Q: The target is a SET domain-containing protein from Saprolegniaceae, possibly just one domain of it: MREDWPSPEVPYLAQNDVCCELTAPTTADDVPSEAPRPPYRVRIARITDPAHPAHNEFGLFAAEPIPAHAFVLNYIGRVHLQSTYPDSDYAVTYYGAFAIDATDAGNEARFINDYRNIGPRPNVAFDTYKEARSDGDVSRIHVGVYSLNKPIAEGEEILGNYGRAYWRARGVKGYLGPDWDDDWD

The starting design is a helical minibinder of 89 residues: MNPDEELMVETFAYALRNPERQEKFLELVKDIAEFVKNNPPFANNEEVREIIKEYQKLADYIKKTKGEVEIYKKMSKKELLEIAKEVLQ

Structure prediction before any mutation:
């Protein structure tokens, strides 16, 4: 996972960075020996197909079959108000007015491309969940990446719908569920 | 209205028409308030505090509906957004 990290200038994060004025974390010391792994193997790969809109950039691929309706991995980044960086290409809605932004630091999920330039539909969605925690601890809230109604085959590109989060600075709101988008009347 | 308020208001309007979404909105507001309280840079930020107060006003409105959604299912997006504007005035 870390060995195929293609962006050495972008620190790898095992957990969200929650301070709005943080310096980039020192990720070499912040990656513990037991850092969480995604439940399904994924692979970051350079896009070599000239017909792919992200040709010569990177994408995220399933490295084993992923069942339908499965948790794939967290979207990890720096937490900020949406208004702080409204045009970020690596931000997803966290909750409420907050975003998780993987521009300057993040995990494998930052390499998930939007489906609109590549295929007919996404095969994953972003959604929040609360981490189960010990009695007395404050629950952590994560943005998870979840497969949709169909399995994702080994080698298939993982494709999201950034239309809600990506276009927020352009007047489109975030995603609360699978059926929320422009057609909610 | 600023972009952070737009997101909040649209999320609220989307939630009004569905009782499960109403509960998810109430949980969201509780979780945001707790998150901000536990993170001093955000807790001490006036802009963040104002946004939390607005979320709490919208949550209070939803609590008063007691899960009733039939009137809201008949409303357009524009009508639902108008409710949010009135609540936040």
């Amino acid at each position: 996972m870390r060995e195929d990290w293609p962006s050495p200038e972008v620190p790898y994060l095992a957990q969200n960075d929650v301070c709005c004025e943080l310096t980039a974390p020192t990720t070499a010391d912040d990656v513990p020996s037991e850092a969480p792994r995604p439940p399904y193997r994924v692979r970051i790969a350079r896009i070599t197909d000239p017909a792919h809109p992200a040709h010569n950039e990177f994408g995220l691929f399933a490295a084993e079959p992923i069942p339908a309706h499965a948790f794939v991995l967290n979207y990890i980044g720096r937490v900020h108000l949406q208004s702080t960086y409204p045009d970020s290409d690596y931000a997803v809605t966290y909750y409420g007015a907050f975003a998780i932004d993987a521009t300057d630091a993040g995990n494998e999920a930052r390499f998930i491309n939007d489906y609109r330039n590549i295929g007919p539909r996404p095969n994953v969605a972003f959604d929040t969940y609360k981490e189960a925690r010990s009695d007395g601890d404050v629950s952590r809230i994560h943005v998870g990446v979840y497969s949709l109604n169909k399995p994702i085959a080994e080698g298939e590109e993982i494709l999201g719908n950034y239309g809600r989060a990506y276009w927020r600075a352009r007047g489109v709101k975030g995603y609360l569920g699978p059926d929320w988008d422009d057609d909610w009347d | 209205m600023n972009p952070d308020e737009e997101l909040m208001v649209e999320t609220f309007a989307y939630a009004l028409r569905n009782p499960e979404r109403q509960e998810k909105f109430l949980e969201l507001v509780k979780d945001i308030a707790e998150f901000v309280k536990n993170n001093p840079p955000f807790a001490n930020n006036e802009e963040v505090r104002e946004i939390i107060k607005e979320y709490q006003k919208l949550a209070d409105y939803i609590k008063k509906t007691k899960g009733e959604v039939e009137i809201y299912k008949k409303m357009s997006k524009k009508e639902l957004l108008e409710i949010a504007k009135e609540v936040l005035q």

How does it sit on the target?

A: It has no reliable placement. All structures and binding effects here are predictions rather than measurements, and they may be mistaken. Each mutant is made from the current lead, initially this design, and compared with it.

Q: What does Asp31Arg do in the binder's second helix?

A: Predicted binding is reduced. A short acidic side chain becomes a long basic one, but neither version is placed well enough to show why that matters.

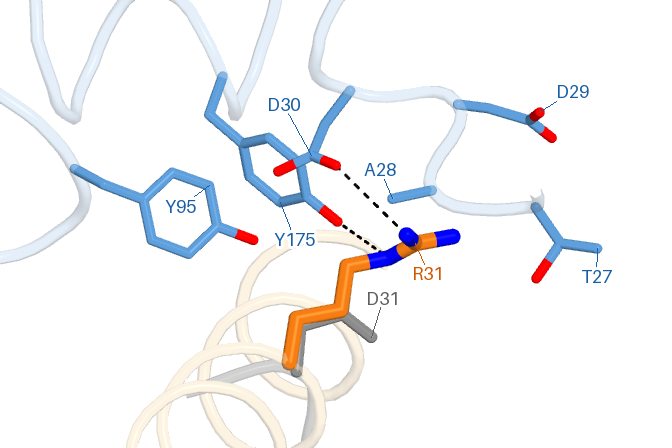
Asp31Arg, with the old binder overlaid on the new pose, shows the old side chain in gray, the new in orange and target residues including Asp29, Asp30 and Tyr95 in blue. Throughout, dashed lines are the polar contacts of just the one model drawn; the text follows the consensus of the predictions, so the two can differ.

Q: And Tyr14Asn/Tyr55Ser, in helices 1 and 4?

A: This mutant is inferior by the score. Two aromatic rings give way to small polar groups, which may remove useful packing, though the pose remains uncertain.

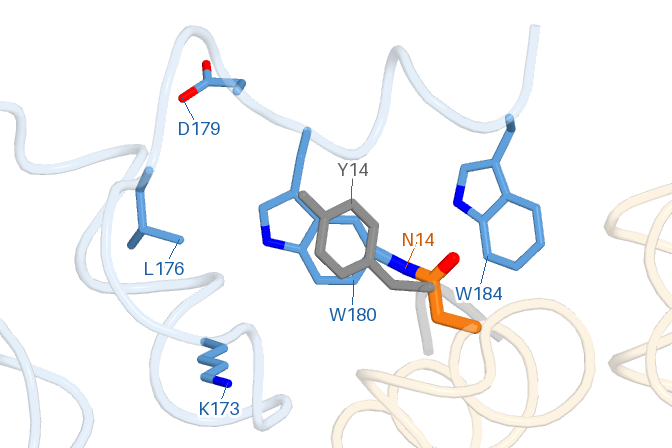
Tyr14Asn is shown with target Leu176, Trp180 and Trp184.

Q: What about Tyr14Met/Lys77Met, which also alters helix 6?

A: Predicted binding is essentially unchanged, so the starting design stays. The two flexible, nonpolar methionines bring no dependable pose.

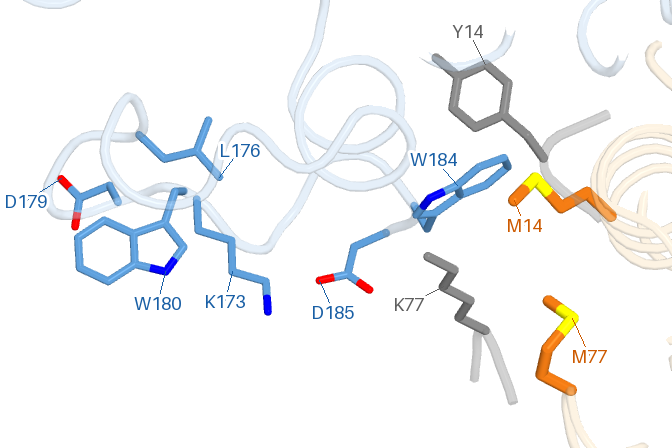
Tyr14Met/Lys77Met appears beside target Trp180, Trp184 and Asp185.

Q: And Tyr14Gln alone?

A: It is about level by the score and is not kept. The glutamine does rest against target Trp184, but the tie suggests that position 14 does not need a ring at this stage.

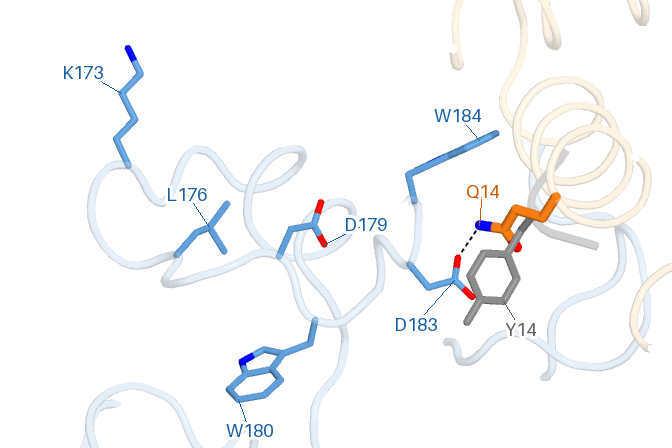
Tyr14Gln is drawn with target Trp180, Asp183 and Trp184.

Q: How does Ile32Tyr/Phe35Ser fare in helix 2?

A: It gives a predicted loss. Position 32 gains bulk while position 35 loses its ring, and with no settled pose, either could be responsible.

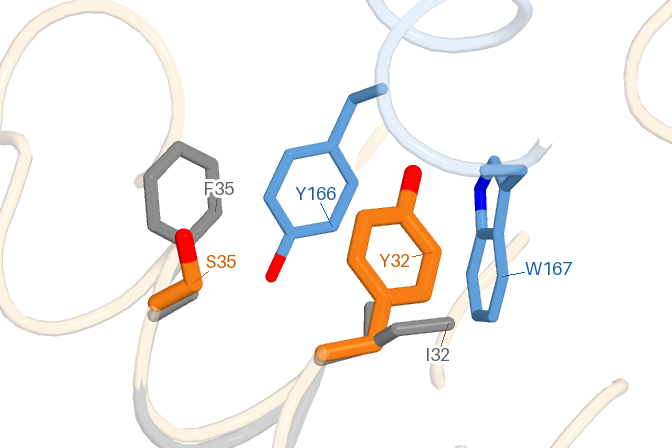
Ile32Tyr/Phe35Ser is shown with target Tyr166 and Trp167, the old binder overlaid on the new pose.

Q: What about Leu28Lys/Glu47Ala, in helices 2 and 4?

A: The pair is expected to reduce affinity. Putting a charge in place of a hydrophobic leucine could be costly, but there are no trustworthy contacts to confirm it.

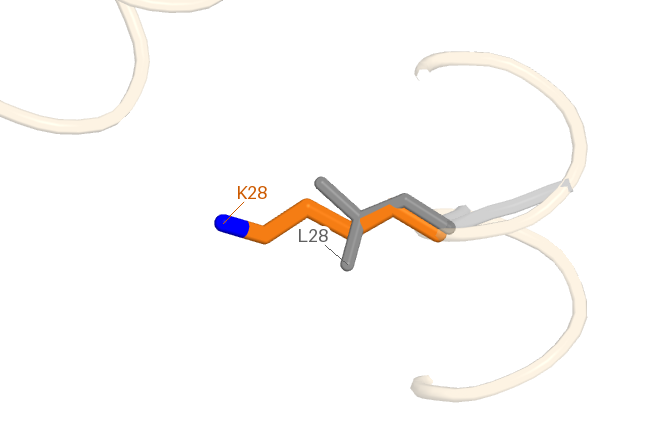
Leu28Lys is shown with the old binder overlaid on the new pose and no target residue near enough to draw.

Q: And Asp4Leu/Val36Leu, in the first two helices?

A: It is inferior by the score, leaving the starting design as the current lead. The added hydrophobic bulk does not settle the binder, and the cause of the loss is unclear.

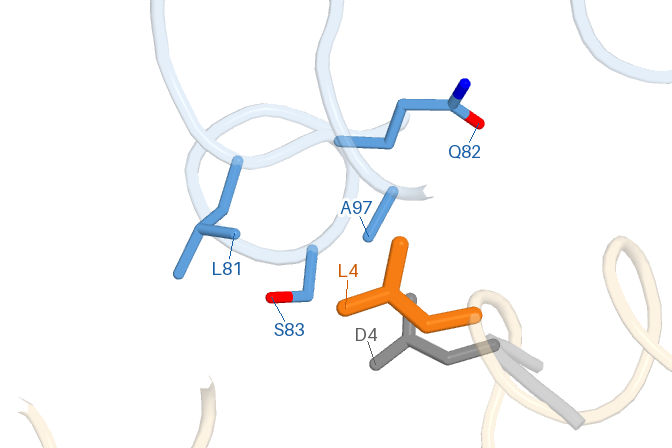
Asp4Leu appears with target Leu81, Gln82, Ser83 and Ala97.

Q: What does Leu28Met do?

A: Predicted binding is improved, and this becomes the current lead. The binder now has a credible pose, with its Met28 against target Tyr95 and Gly96, where a strand runs into a loop. Unbranched, flexible methionine may fit that surface more easily than leucine.

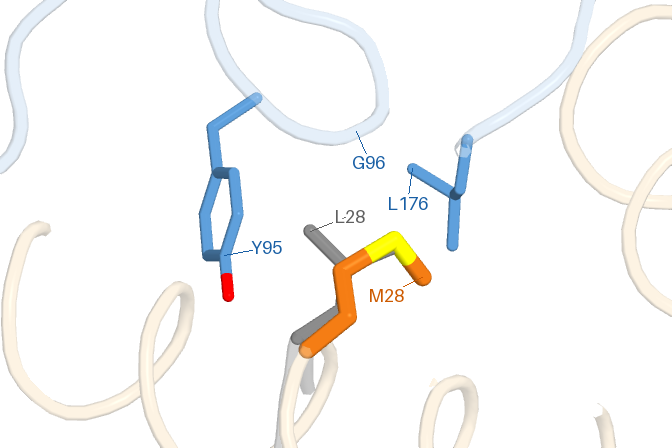
Leu28Met is drawn with target Tyr95, Gly96 and Leu176.

Q: And Met28Phe at the same position?

A: That brings a large predicted loss, so Met28 stays. The defined pose disappears, along with the packing against target Tyr95 and Gly96. Since leucine and phenylalanine both trail methionine, shape and flexibility probably matter as well as hydrophobicity.

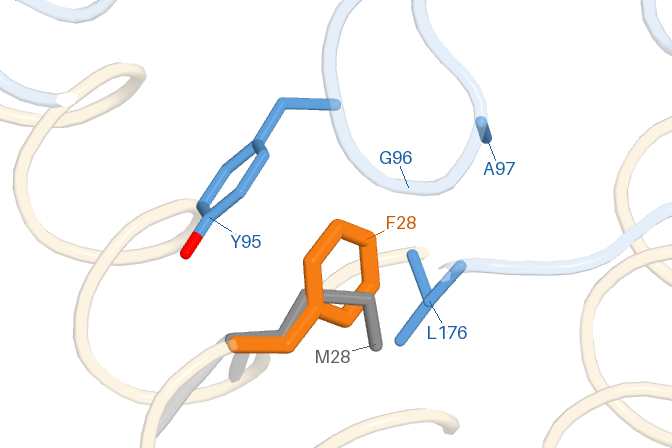
Met28Phe is overlaid on the earlier pose beside target Tyr95, Gly96 and Ala97.

Q: How about Leu7Ile/Phe42Leu, in helices 1 and 3?

A: This mutant is superior by the score, and both mutations carry forward. Binder position 7 moves from target Arg168 to Gln82. Position 42 keeps target Val18 but gives up Val79 and Phe98. Binder Val48 now meets target Phe98 as binder Phe35 leaves it, and binder Glu10 loses target Trp180. The benefit may come from this repacking, but neither mutation can be credited alone.

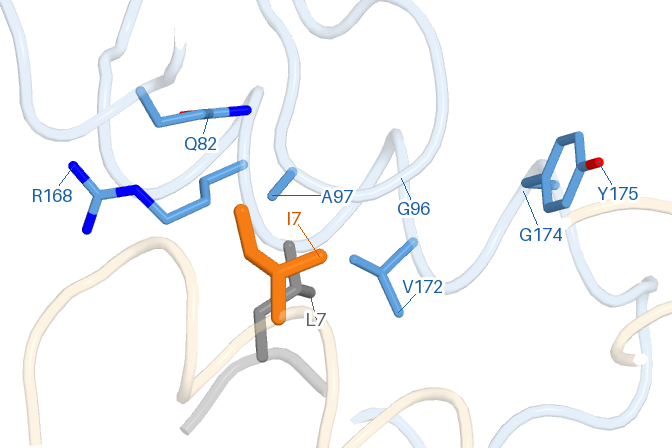
Leu7Ile is shown with target Gln82, Ala97 and Arg168.

Q: What does Glu47Ala do by itself?

A: Predicted binding is about unchanged, and Glu47 stays. Either side chain only grazes target Leu81. This hints that lysine caused the loss in Leu28Lys/Glu47Ala, although the background differs.

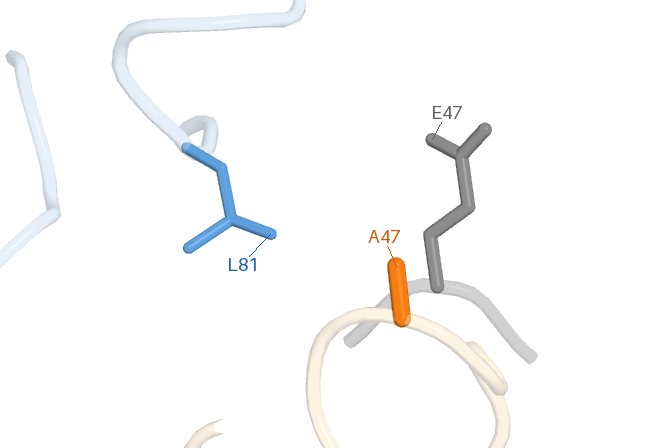
Glu47Ala appears next to target Leu81.

Q: And Asp31Ser?

A: It is expected to reduce affinity greatly. Binder Asp31 lies against target Tyr95 and Lys130, making a hydrogen bond to the tyrosine and a salt bridge to the lysine. Serine is shorter and uncharged, and with it the binder has no reliable placement. Together with the arginine result, this suggests that the site needs the carboxylate.

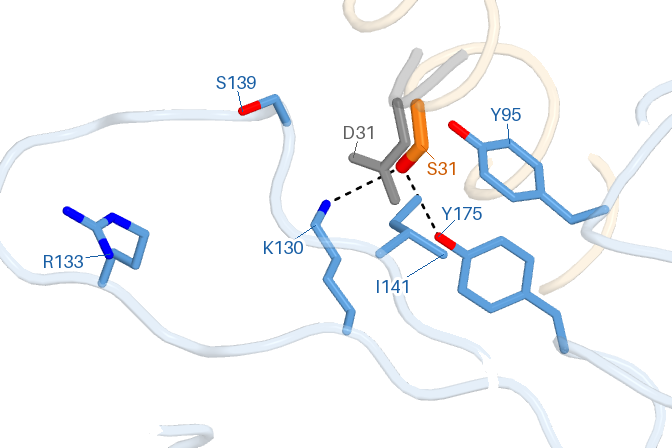
Asp31Ser is drawn with target Tyr95, Lys130 and Arg133.

Q: What about Asn39Phe, in the loop after helix 2?

A: Predicted binding is reduced, so Asn39 is retained. Both side chains contact target Val18, but the pose shifts and binder Glu47 comes to rest on target Leu81. The ring finds no new partner and may push the binder into a poorer fit.

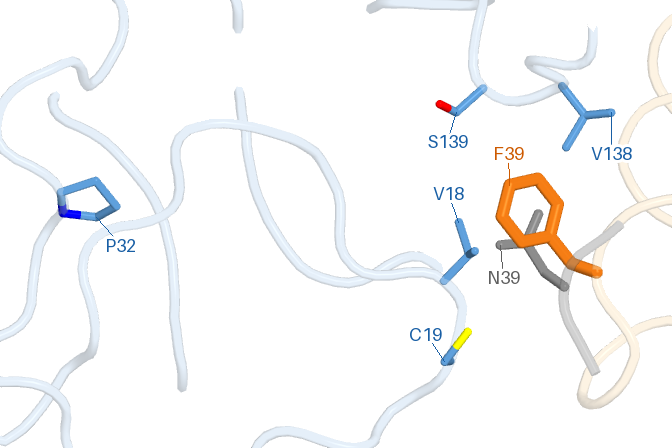
Asn39Phe is shown with target Val18, Cys19 and Val138.

Q: And Pro3Lys, near the start of helix 1?

A: It yields a predicted gain and becomes the current lead. Proline only brushes target Ser83 and Arg168, whereas lysine lies against Gln82 and Ser83 in a target helix. No salt bridge appears, so its longer reach may matter more than its charge.

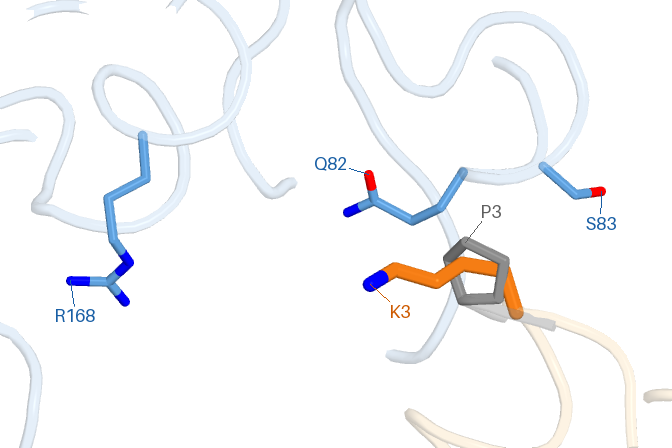
Pro3Lys appears with target Gln82, Ser83 and Arg168.

Q: How does Thr11Asp/Ile32Leu fare, in helices 1 and 2?

A: It is expected to enhance affinity, and both mutations join the current lead. Binder Thr11 has no consistent contact, while Asp11 just reaches target Gly96. Binder Leu32 keeps isoleucine's contact with target Tyr95 and adds Phe98. The pose shifts, and binder Ile7 gains target Ala97. Leucine spanning two aromatic rings is a plausible explanation, though its effect is not isolated.

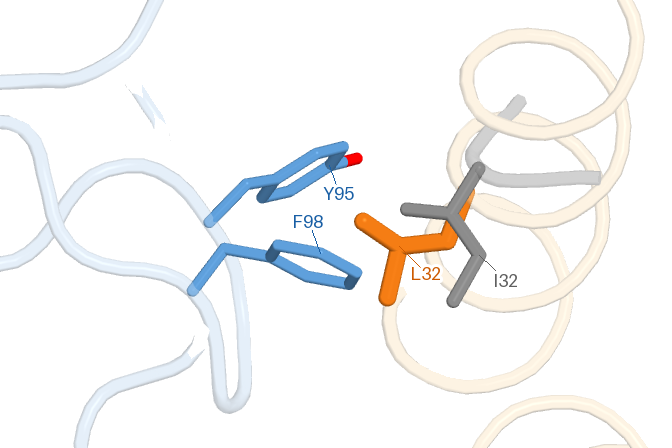
Ile32Leu is drawn with target Tyr95 and Phe98.

Q: What about Ala13Glu/Leu32Phe, in the same two helices?

A: It is far inferior by the score and is dropped. Binder Ala13 sits against target Trp184, whereas glutamate finds no lasting partner. Phe32 still reaches target Tyr95 and Phe98, but the binder moves. Its Asp4 gains target Ala97, while its Ile7, Tyr14 and Glu34 lose target Ala97, Trp184 and Val138, respectively. Either the new charge or the larger ring could be displacing it.

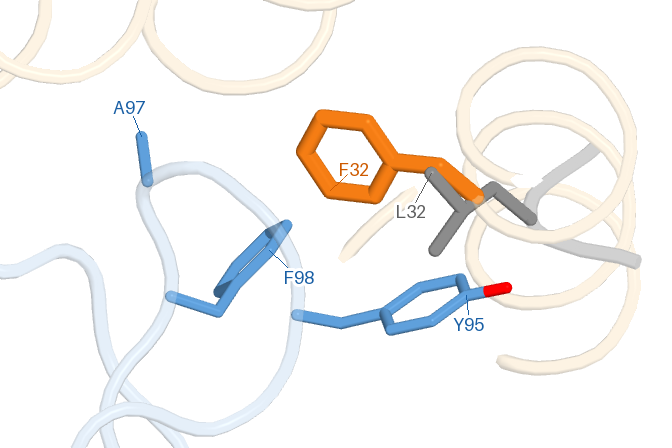
Leu32Phe is shown with target Tyr95, Ala97 and Phe98.

Q: And Arg21Val/Ile51Met, in helices 2 and 4?

A: Predicted binding is sharply reduced, so neither is kept. Binder Arg21 only skims target Asp183, as binder Ile51 does target Leu81 and Ala97, yet the mutant has no dependable pose. Such light contacts do not explain the loss, which might arise within the binder's own fold.

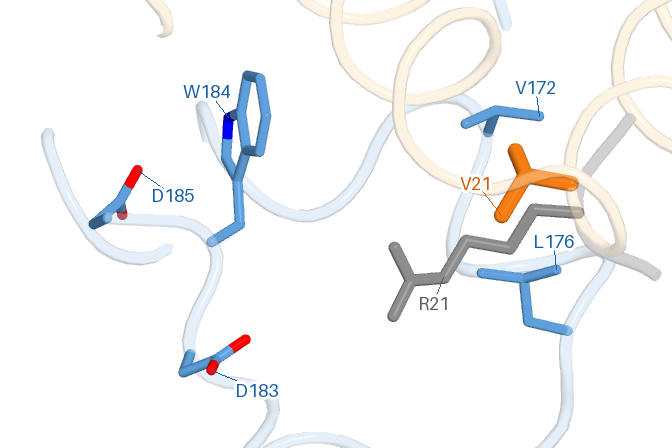
Arg21Val appears with target Asp183, Trp184 and Asp185.

Q: What does Leu32Lys/Asn38Tyr do in helix 2?

A: It causes a large predicted loss, and the current lead stands. Binder Leu32 contacts target Tyr95 and Phe98, and binder Asn38 contacts target Val138, but the mutant cannot be placed with confidence. Burying a charge in that aromatic patch is a likely cost, though the bulky tyrosine may contribute.

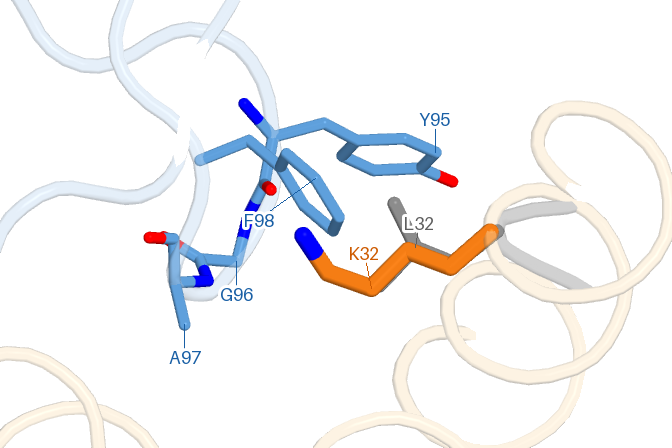
Leu32Lys is overlaid on the earlier pose beside target Tyr95, Gly96, Ala97 and Phe98.

Q: Which design comes out best overall?

A: The one carrying Pro3Lys/Leu7Ile/Thr11Asp/Leu28Met/Ile32Leu/Phe42Leu: MNKDEEIMVEDFAYALRNPERQEKFLEMVKDLAEFVKNNPPLANNEEVREIIKEYQKLADYIKKTKGEVEIYKKMSKKELLEIAKEVLQ

It is far superior to the start by the score, and its interface is predicted with confidence.

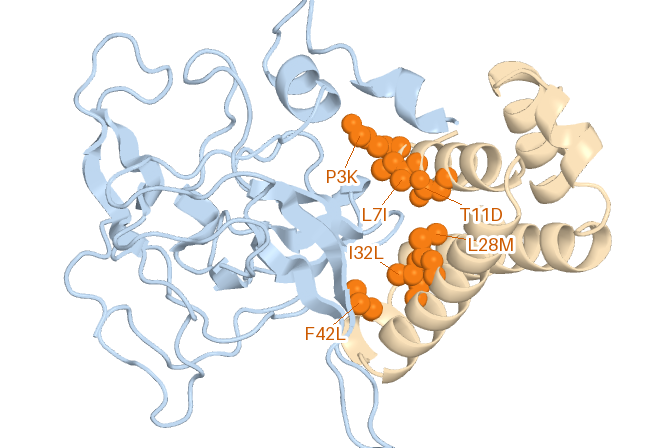
The whole final complex shows the target in pale blue and the binder in pale orange, with side chains that differ from the start as orange spheres.

Q: So what does this target want from a binder?

A: The predictions favor a helix laid across target Tyr95 and Phe98. On the binder, that means flexible methionine at 28, aspartate at 31 to pair with target Tyr95 and Lys130, and probably a medium aliphatic residue such as leucine at 32. Binder Phe35, Val36, Leu42 and Val48 extend the hydrophobic cover over target Val18, Val79, Leu81, Tyr94 and Phe98.

Around that center, lysine is favored over proline at binder position 3, binder Ile7 meets target Gln82 and Ala97, and binder Asp4 hydrogen-bonds to target Gln82 and Ser83. Binder Tyr55 hydrogen-bonds to the backbone of target Ala97. Binder Ala13, Tyr14, Lys77 and Leu80 surround target Trp184, although positions 14 and 77 look tolerant in the starting design.

The predictions disfavor arginine or serine at binder position 31 and phenylalanine at 28 or 39. Less certainly, because the evidence comes from paired mutations, they also disfavor lysine at 28 or 32, an aromatic ring at 32 and glutamate at 13.